A nanobody against a DUF370 domain-containing protein

The surface this nanobody covers on its target, a DUF370 domain-containing protein from a Thermotogota bacterium, has two parts. One is a long helix near the C-terminus, where charged and amide side chains alternate with nonpolar ones. The other is a short helical turn leading into a strand near the N-terminus.

Target sequence: MFRQFGKGVFVNLERVMGVFSVNNSIARKIRDSADFSSKVLNLTYGTQTRAIILMDSGHVVLLPEKSERIKQKIAKTVNRVQR

Starting nanobody sequence: QVQLVESGGGLAKPGGSLRLSCVATGTISDIVSMGWYRQAPGKDRELVAEIGDDSDTKYADSVKGRFTISRDDAKNAVYLQMSDLKSEDTAVYYCNILALEYGPGRVRVINYWGQGTRVTVSS

Modelled complex:
Amino acid sequence: MFRQFGKGVFVNLERVMGVFSVNNSIARKIRDSADFSSKVLNLTYGTQTRAIILMDSGHVVLLPEKSERIKQKIAKTVNRVQR
Amino acid sequence: QVQLVESGGGLAKPGGSLRLSCVATGTISDIVSMGWYRQAPGKDRELVAEIGDDSDTKYADSVKGRFTISRDDAKNAVYLQMSDLKSEDTAVYYCNILALEYGPGRVRVINYWGQGTRVTVSS
Repeated sequence: MFRQFGKGVFVNLERVMGVFSVNNSIARKIRDSADFSSKVLNLTYGTQTRAIILMDSGHVVLLPEKSERIKQKIAKTVNRVQR
Repeated sequence: QVQLVESGGGLAKPGGSLRLSCVATGTISDIVSMGWYRQAPGKDRELVAEIGDDSDTKYADSVKGRFTISRDDAKNAVYLQMSDLKSEDTAVYYCNILALEYGPGRVRVINYWGQGTRVTVSS
């Protein structure tokens, strides 16, 4: 189950373990850990990071969308598929 | 496991005020939004107010400027301050939390609902 987040960015929702605002203190710890292991996927295309997605592989996807919008998109996609 | 407990309903006069509260018991994985719906006798349930993660709010046109939604994440609580009450605000008010549950190989959408609290506005 994939959802698009911006142009050319598709995320497998079955592999998502969490979505965090960049302003959330836990997001910095997750991002630093992933960065140490070279598992950061910067998909902001040069704009400001507003949220991160934690994947079950330990990869962290950086996105320019706010976390609440990302979660709303996830919910909409899941509801469509679960019907 | 998760239970939403509403309070603050009751009888009010036109122009009066009430404050609804909703507190979640248990653990909710990842809240998308919190909100209030209402259902008057013989009518469909309608959205009254909704608040998201970054305090983005949405209100029904009929309550804009009179009602204010807020949340307290430390308490897993959502509130509805109702002012300038009108007879048309008479309804059962329901708390709703929309959440995501992540698991191995899946994600689920869960709607939690309270049992409702009655608001009666009569002259």

Numbering is sequential along each chain and follows no antibody scheme. All structures and binding outcomes here are computed predictions, and none is measured.

At the start, binder D30 in CDR1 and D53 in CDR2 form salt bridges with target K71, while binder V32 rests against target K71 and Q72. From CDR3, L100 and V109 lie along the long helix, Y102 covers target V16, M17 and G18, and V107 spans target L13 and V78. Each design makes substitutions in the current lead, the best binder so far, and is compared with it.

If D56E/V109W is applied to the starting binder, predicted binding falls sharply. Binder D56 in CDR2 sits near the like charge of target E68, and V109 fits against target A75, V78 and N79. The variant has no reliable placement. Glutamate retains the repulsive charge and tryptophan may be too large for the helix face, but their effects cannot be separated.

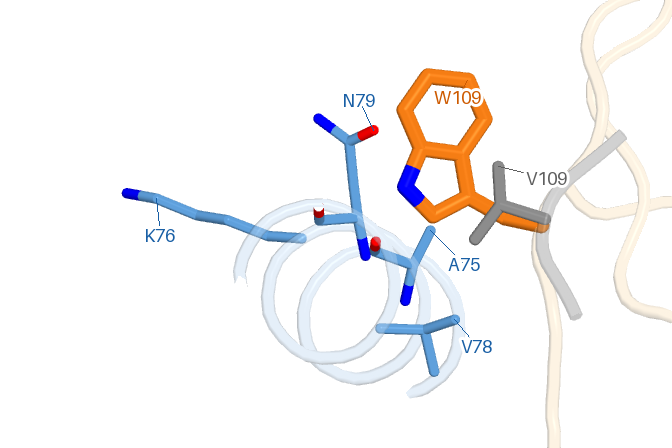
V109W beside target A75, V78 and N79, with the old side chain gray, the new one orange and target residues blue. Dashes in these pictures mark polar contacts in a single prediction; only those that persist from model to model count as bonds in the text.

Against the current lead, V32W likely loses heavily on predicted binding. The valine lies directly against target K71 and Q72, and with tryptophan no convincing complex emerges. The probable cause is that a large indole cannot fit where CDR1 approaches the helix so closely.

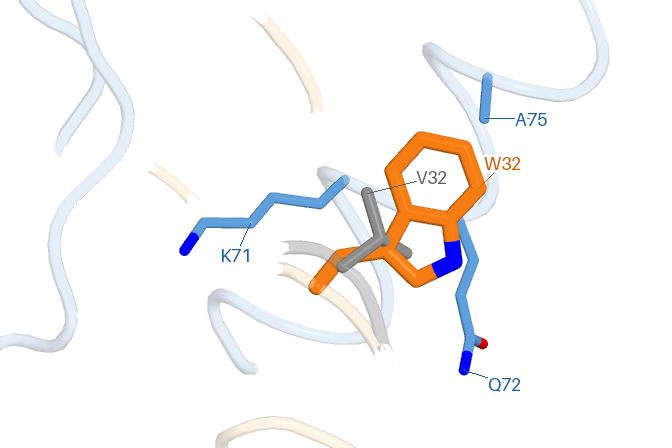
V32W, overlaid on the earlier pose, with target K71, Q72 and A75.

All told, the D53M/D54L/G105R/N111H variant is predicted to bind more strongly, and it becomes the current lead. In CDR2, M53 gives up the salt bridge to target K71 and a backbone hydrogen bond to target E68, but still leans on E68. Binder L54 settles against target E68 and R69, whereas the aspartate only grazed the surface. In CDR3, R105 comes near the like charge of target R15, and position 111 has no lasting contact before or after.

Elsewhere, binder D56 leaves target E68 and hydrogen-bonds to target Q72, while binder V32 and Y102 gain target A75 and V19 respectively. Replacing two carboxylates beside a glutamate with nonpolar chains plausibly trades repulsion for packing, although no substitution is isolated.

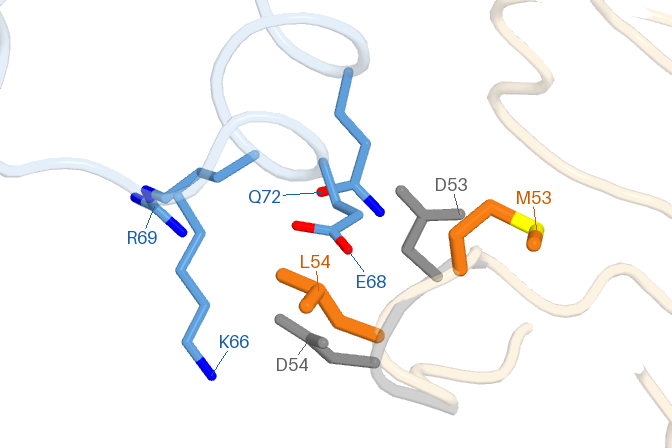
D53M and D54L with target K66, E68, R69 and Q72, the old binder overlaid on the new pose.

In the prediction, R105F appears neutral, so the current lead stays. The arginine's proximity to target R15 is gone, but the phenylalanine only brushes target E14, and binder V107 loses its contact with target L13. Relief of repulsion and loss of packing may cancel.

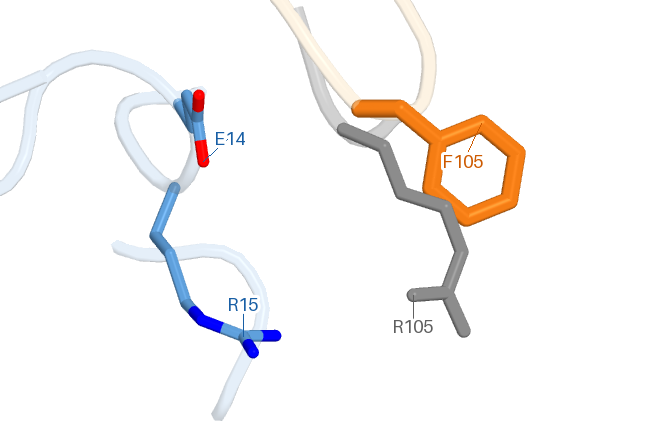
R105F near target E14 and R15.

With Y102N/P104I, the binder's expected hold on the target is far looser. Binder Y102 spreads over the target from V16 to V19, while P104 scarcely reaches target M17. The variant cannot be placed with confidence. Asparagine lacks the ring's broad surface, and losing proline may loosen CDR3, so either could contribute.

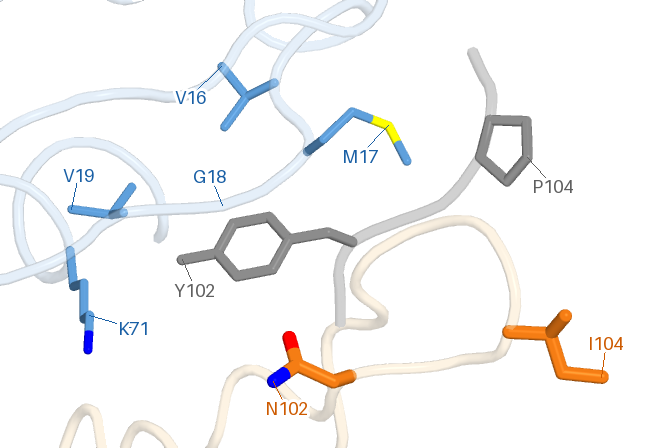
Y102N and P104I, overlaid on the earlier pose, with target V16 to V19 and K71.

Applying D56S/R106Y sends predicted binding steeply down. In the current lead, D56 hydrogen-bonds to target Q72, and the backbone of R106 in CDR3 pairs with that of target E14. No dependable pose remains. Serine may be too short to replace the aspartate, whereas tyrosine could in principle keep a backbone bond, so its part is unclear.

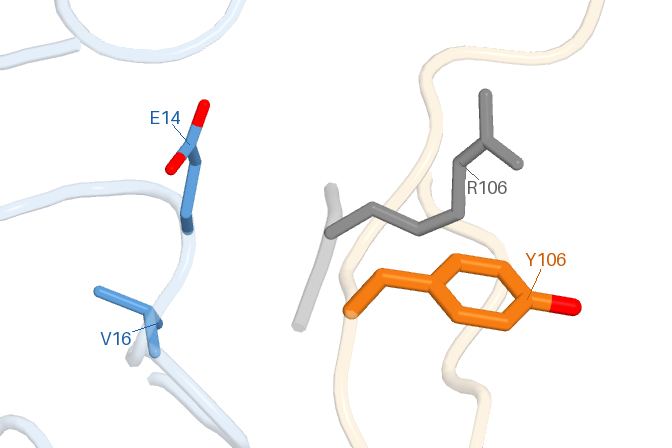
R106Y, overlaid on the earlier pose, with target E14 and V16.

Compared with the current lead, D30W/L54S/D56S/V109F is expected to lose by a wide margin. It removes the D30 salt bridge to target K71, shrinks the leucine lying on target E68 and R69, alters the partner of target Q72, and puts a ring where valine meets target A75, V78 and N79. With so many contacts disturbed and no credible complex, no single cause can be named.

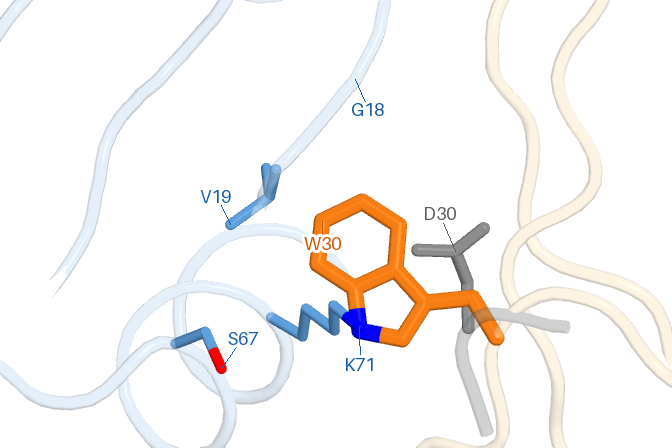
D30W, overlaid on the earlier pose, with target G18, V19, S67 and K71.

Overall, the D30G/L100W/Y102I/R108F variant is modelled as binding far more weakly, with no settled position. Glycine cannot keep the salt bridge to target K71. Tryptophan may crowd the place of L100 among target K71, I74 and A75, and isoleucine offers the strand no flat ring. Binder R108 only skims target V78 and Q82, so it has less to lose.

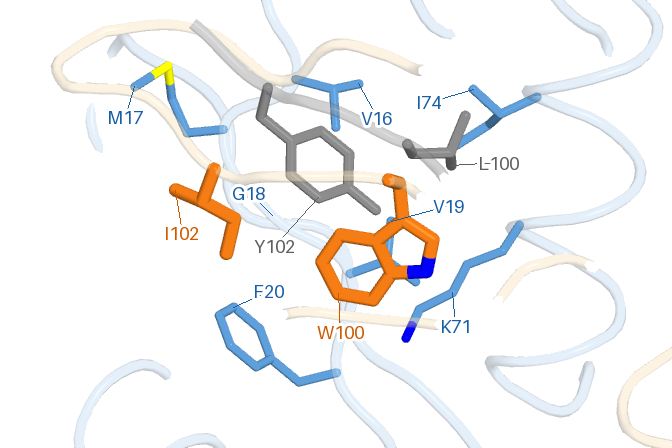
L100W and Y102I, overlaid on the earlier pose, with target V16 to F20, K71 and I74.

G52S appears to leave computed binding about the same, and is not carried forward. Glycine and serine at this CDR2 position both make only glancing contact with target Q72. Binder D56 loses its hydrogen bond to target Q72, and binder V107 a contact with target I74, which suggests that neither interaction is indispensable.

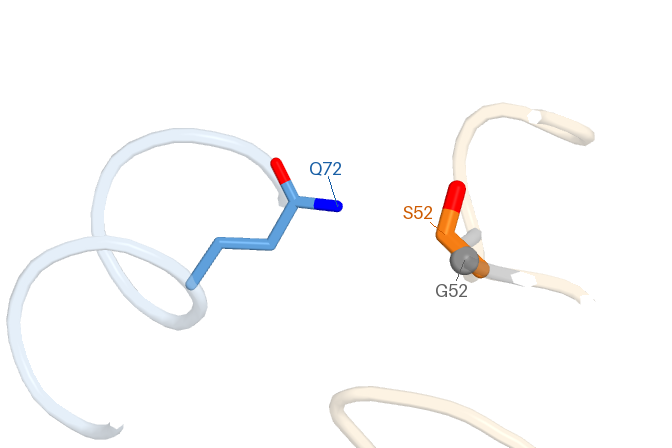
G52S beside target Q72.

The substitution Y102R makes the predicted hold much looser. The tyrosine covers target V16, M17, G18 and V19, and with arginine no trustworthy arrangement is found. This nonpolar patch probably suits a flat ring and offers little compensation for burying a charge.

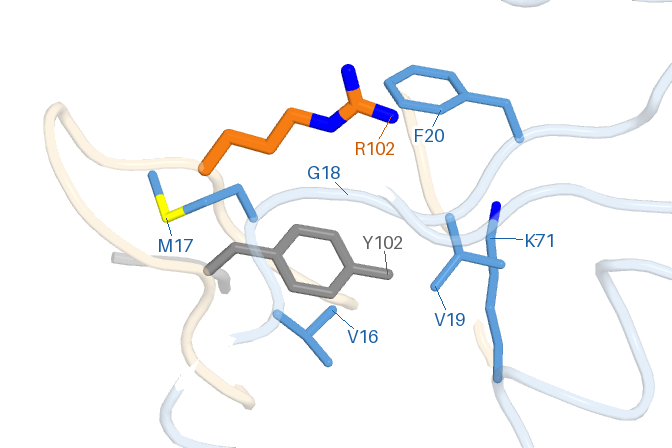
Y102R, overlaid on the earlier pose, with target V16 to F20 and K71.

If the binder takes D56N, binding is predicted to drop greatly, and the pose becomes uncertain. Asparagine has nearly the shape of aspartate and could also hydrogen-bond to target Q72, a bond that G52S loses at no evident cost. The contacts therefore do not explain the result. The charge may matter, or the aspartate may support the shape of CDR2.

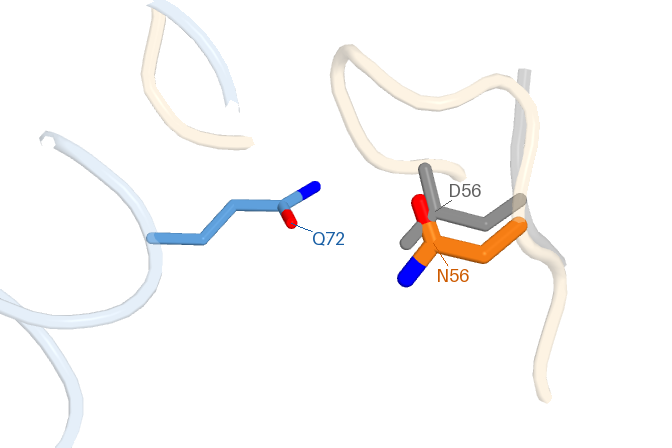
D56N, overlaid on the earlier pose, with target Q72.

Against the current lead, L98Q/V109T likely wins on predicted binding, and both CDR3 substitutions are carried forward. Binder L98 hardly reaches target A75, whereas Q98 hydrogen-bonds to target N79. Binder T109 keeps the valine's packing against target A75, V78 and N79, and adds its own hydrogen bond to N79. Threonine has almost the same branched shape as valine, so it can supply a hydroxyl without needing more room. Giving the target's amide polar partners probably explains the gain, though each substitution's share is unknown.

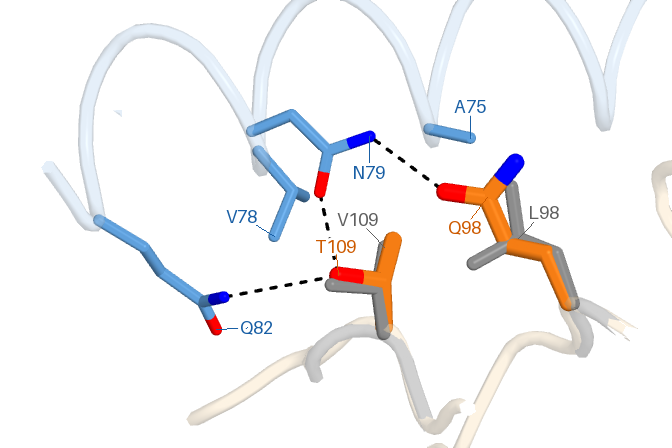
L98Q and V109T with target A75, V78, N79 and Q82.

Taken together, L54D/L100I/Y102F/T109R gives a binder predicted to be far weaker, and the pose shifts. All four positions leave their former partners. Binder D54 now meets target N24, I100 meets the target's own L54, F102 lies on target K29 and I30, and R109 hydrogen-bonds to the backbone of target M17. Binder V32, M53 and D56 also lose contacts with the long helix. A carboxylate restored near target E68, or a long arginine in threonine's compact site, could plausibly dislodge the binder, but the design isolates neither.

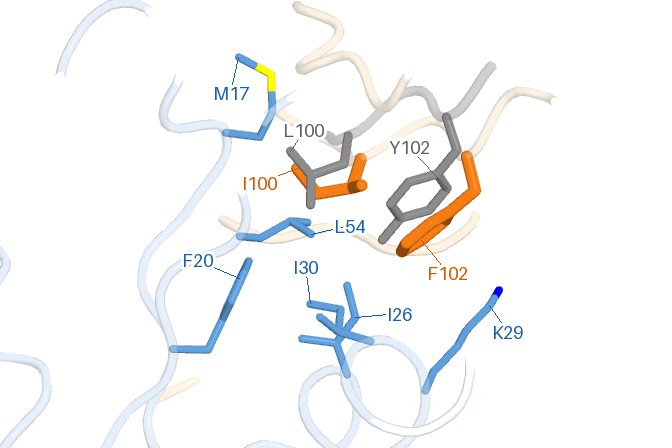
L100I and Y102F with target M17, F20, I26, K29, I30 and L54, the old binder overlaid on the new pose.

V32Y/Y102K appears to compromise modelled binding severely, leaving no well-defined complex. Binder V32 fits against target K71, Q72 and A75, and Y102 covers target V16 to V19. The result is consistent with V32W and Y102R, which separately argue against bulk at the first position and positive charge at the second.

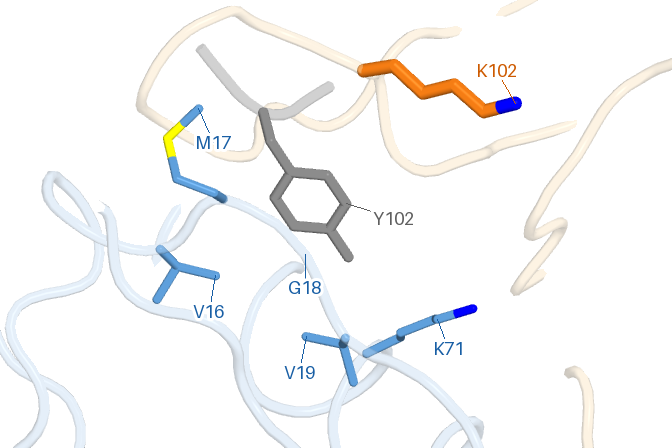
Y102K, overlaid on the earlier pose, with target V16 to V19 and K71.

With V107H, the predicted hold is looser. The valine rests on target L13, while the histidine hydrogen-bonds to the backbone of target L13 and V16. Meanwhile binder R106 loses its backbone pairing with target E14, and binder V32 its contact with target K71. The new bonds seem not to repay the lost interactions, perhaps because the loop must adjust to admit the ring.

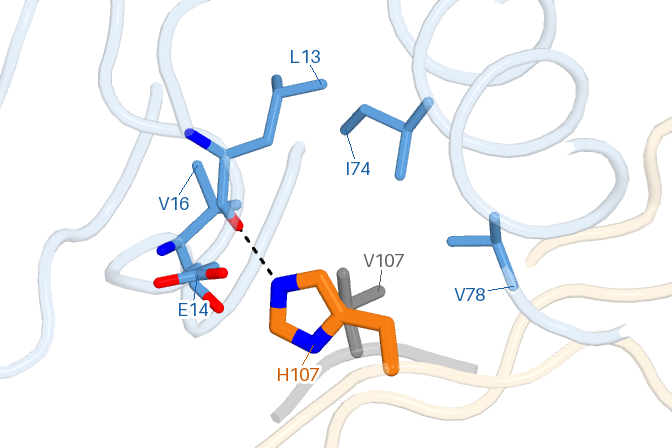
V107H among target L13, E14, V16, I74 and V78.

When I31Q/R105N is applied, expected binding falls a long way. Binder I31 in CDR1 only grazes target K71, and R105 sits near the like charge of target R15, yet the variant has no reliable pose. These contacts do not account for the loss. Since position 105 tolerates phenylalanine, one possibility is that I31 helps to shape CDR1.

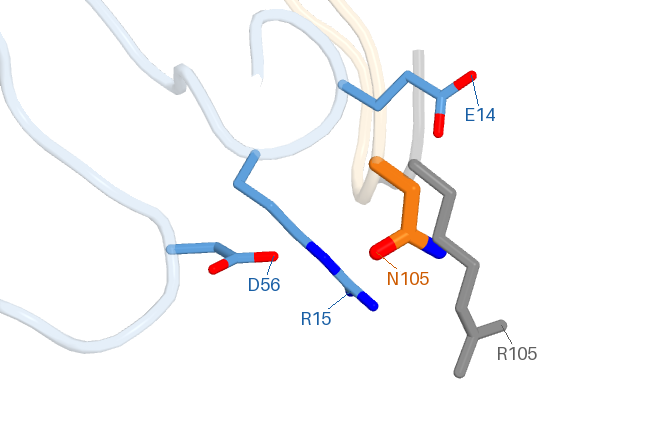
R105N, overlaid on the earlier pose, with target E14, R15 and D56.

Set against the current lead, Q98F/L100H is predicted to lose heavily, and its placement is unresolved. Phenylalanine cannot make the glutamine's hydrogen bond to target N79. Histidine brings a polar ring to where leucine nestles among target K71, I74 and A75. Either mismatch could be responsible.

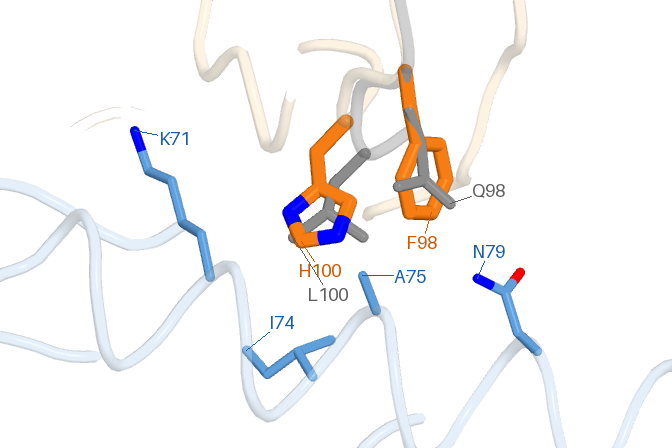
Q98F and L100H, overlaid on the earlier pose, with target K71, I74, A75 and N79.

All told, the Y102F variant is predicted to bind more strongly, and it becomes the current lead. Phenylalanine keeps the ring's contacts with target V16, M17, G18 and V19 and adds target I74, so it touches both strand and helix. Only the hydroxyl is removed, which suggests that a wholly nonpolar ring settles better here. The same substitution is part of the much poorer L54D/L100I/Y102F/T109R design, whose loss therefore probably comes from its companions.

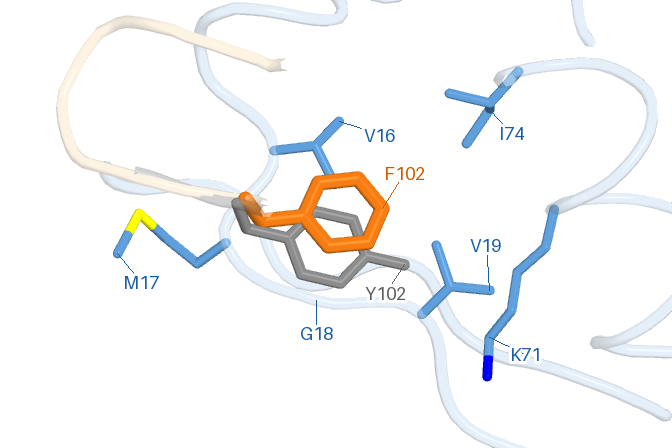
Y102F with target V16 to V19, K71 and I74.

M53R/L54K/F102N/R105K appears to weaken predicted binding drastically, and no convincing complex forms. Binder M53 and L54 lie against target E68, with the leucine also on target R69, which might repel the new positive charges. Asparagine removes the ring between strand and helix. Lysine keeps the charge of R105, which here rests on target R15 and pairs with the backbone of target E14. Lost nonpolar packing is a reasonable but unproven explanation.

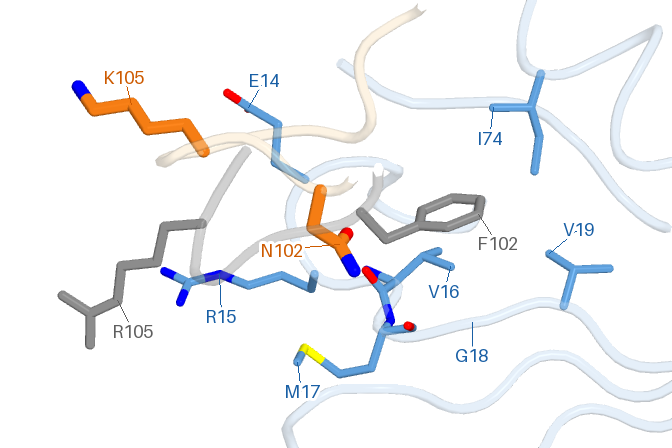
F102N and R105K, overlaid on the earlier pose, with target E14 to V19 and I74.

The best design overall carries D53M/D54L/L98Q/Y102F/G105R/V109T/N111H. It is predicted to bind far better than the starting nanobody, and its interface is modelled with confidence.

Final nanobody sequence: QVQLVESGGGLAKPGGSLRLSCVATGTISDIVSMGWYRQAPGKDRELVAEIGMLSDTKYADSVKGRFTISRDDAKNAVYLQMSDLKSEDTAVYYCNIQALEFGPRRVRTIHYWGQGTRVTVSS

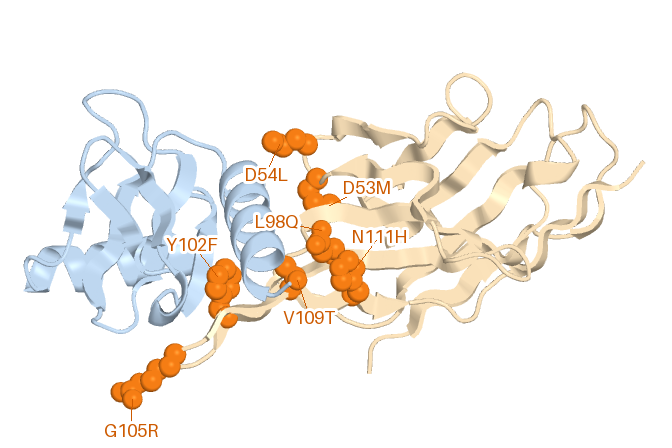
The whole final complex, with the target pale blue, the binder pale orange and side chains that differ from the start as orange spheres.

The predictions favor a binder with a closely fitted nonpolar centre. Position 102 does best with phenylalanine, lying across target V16 to V19 and reaching I74. Binder L100 and V32 supply modest aliphatic side chains against the long helix around target K71 and A75, and binder V107 does the same at target M1, L13 and V78.

Around that centre, the favored design pairs binder D30 with target K71, keeps aspartate at binder position 56 near target Q72, and offers target N79 hydrogen bonds from Q98 and T109. It places uncharged M53 and L54 from CDR2 beside target E68, and holds target E14 through the backbone of binder R105 and R106. Several of these preferences rest on substitutions made in groups.

The predictions most clearly disfavor a bulky ring at binder position 32, positive charge at 102, histidine at 107 and asparagine at 56. With less certainty, they also argue against large side chains at 100 and 109 and charged ones at 53 and 54. On this surface, added hydrogen bonds appear to help when the existing packing is preserved.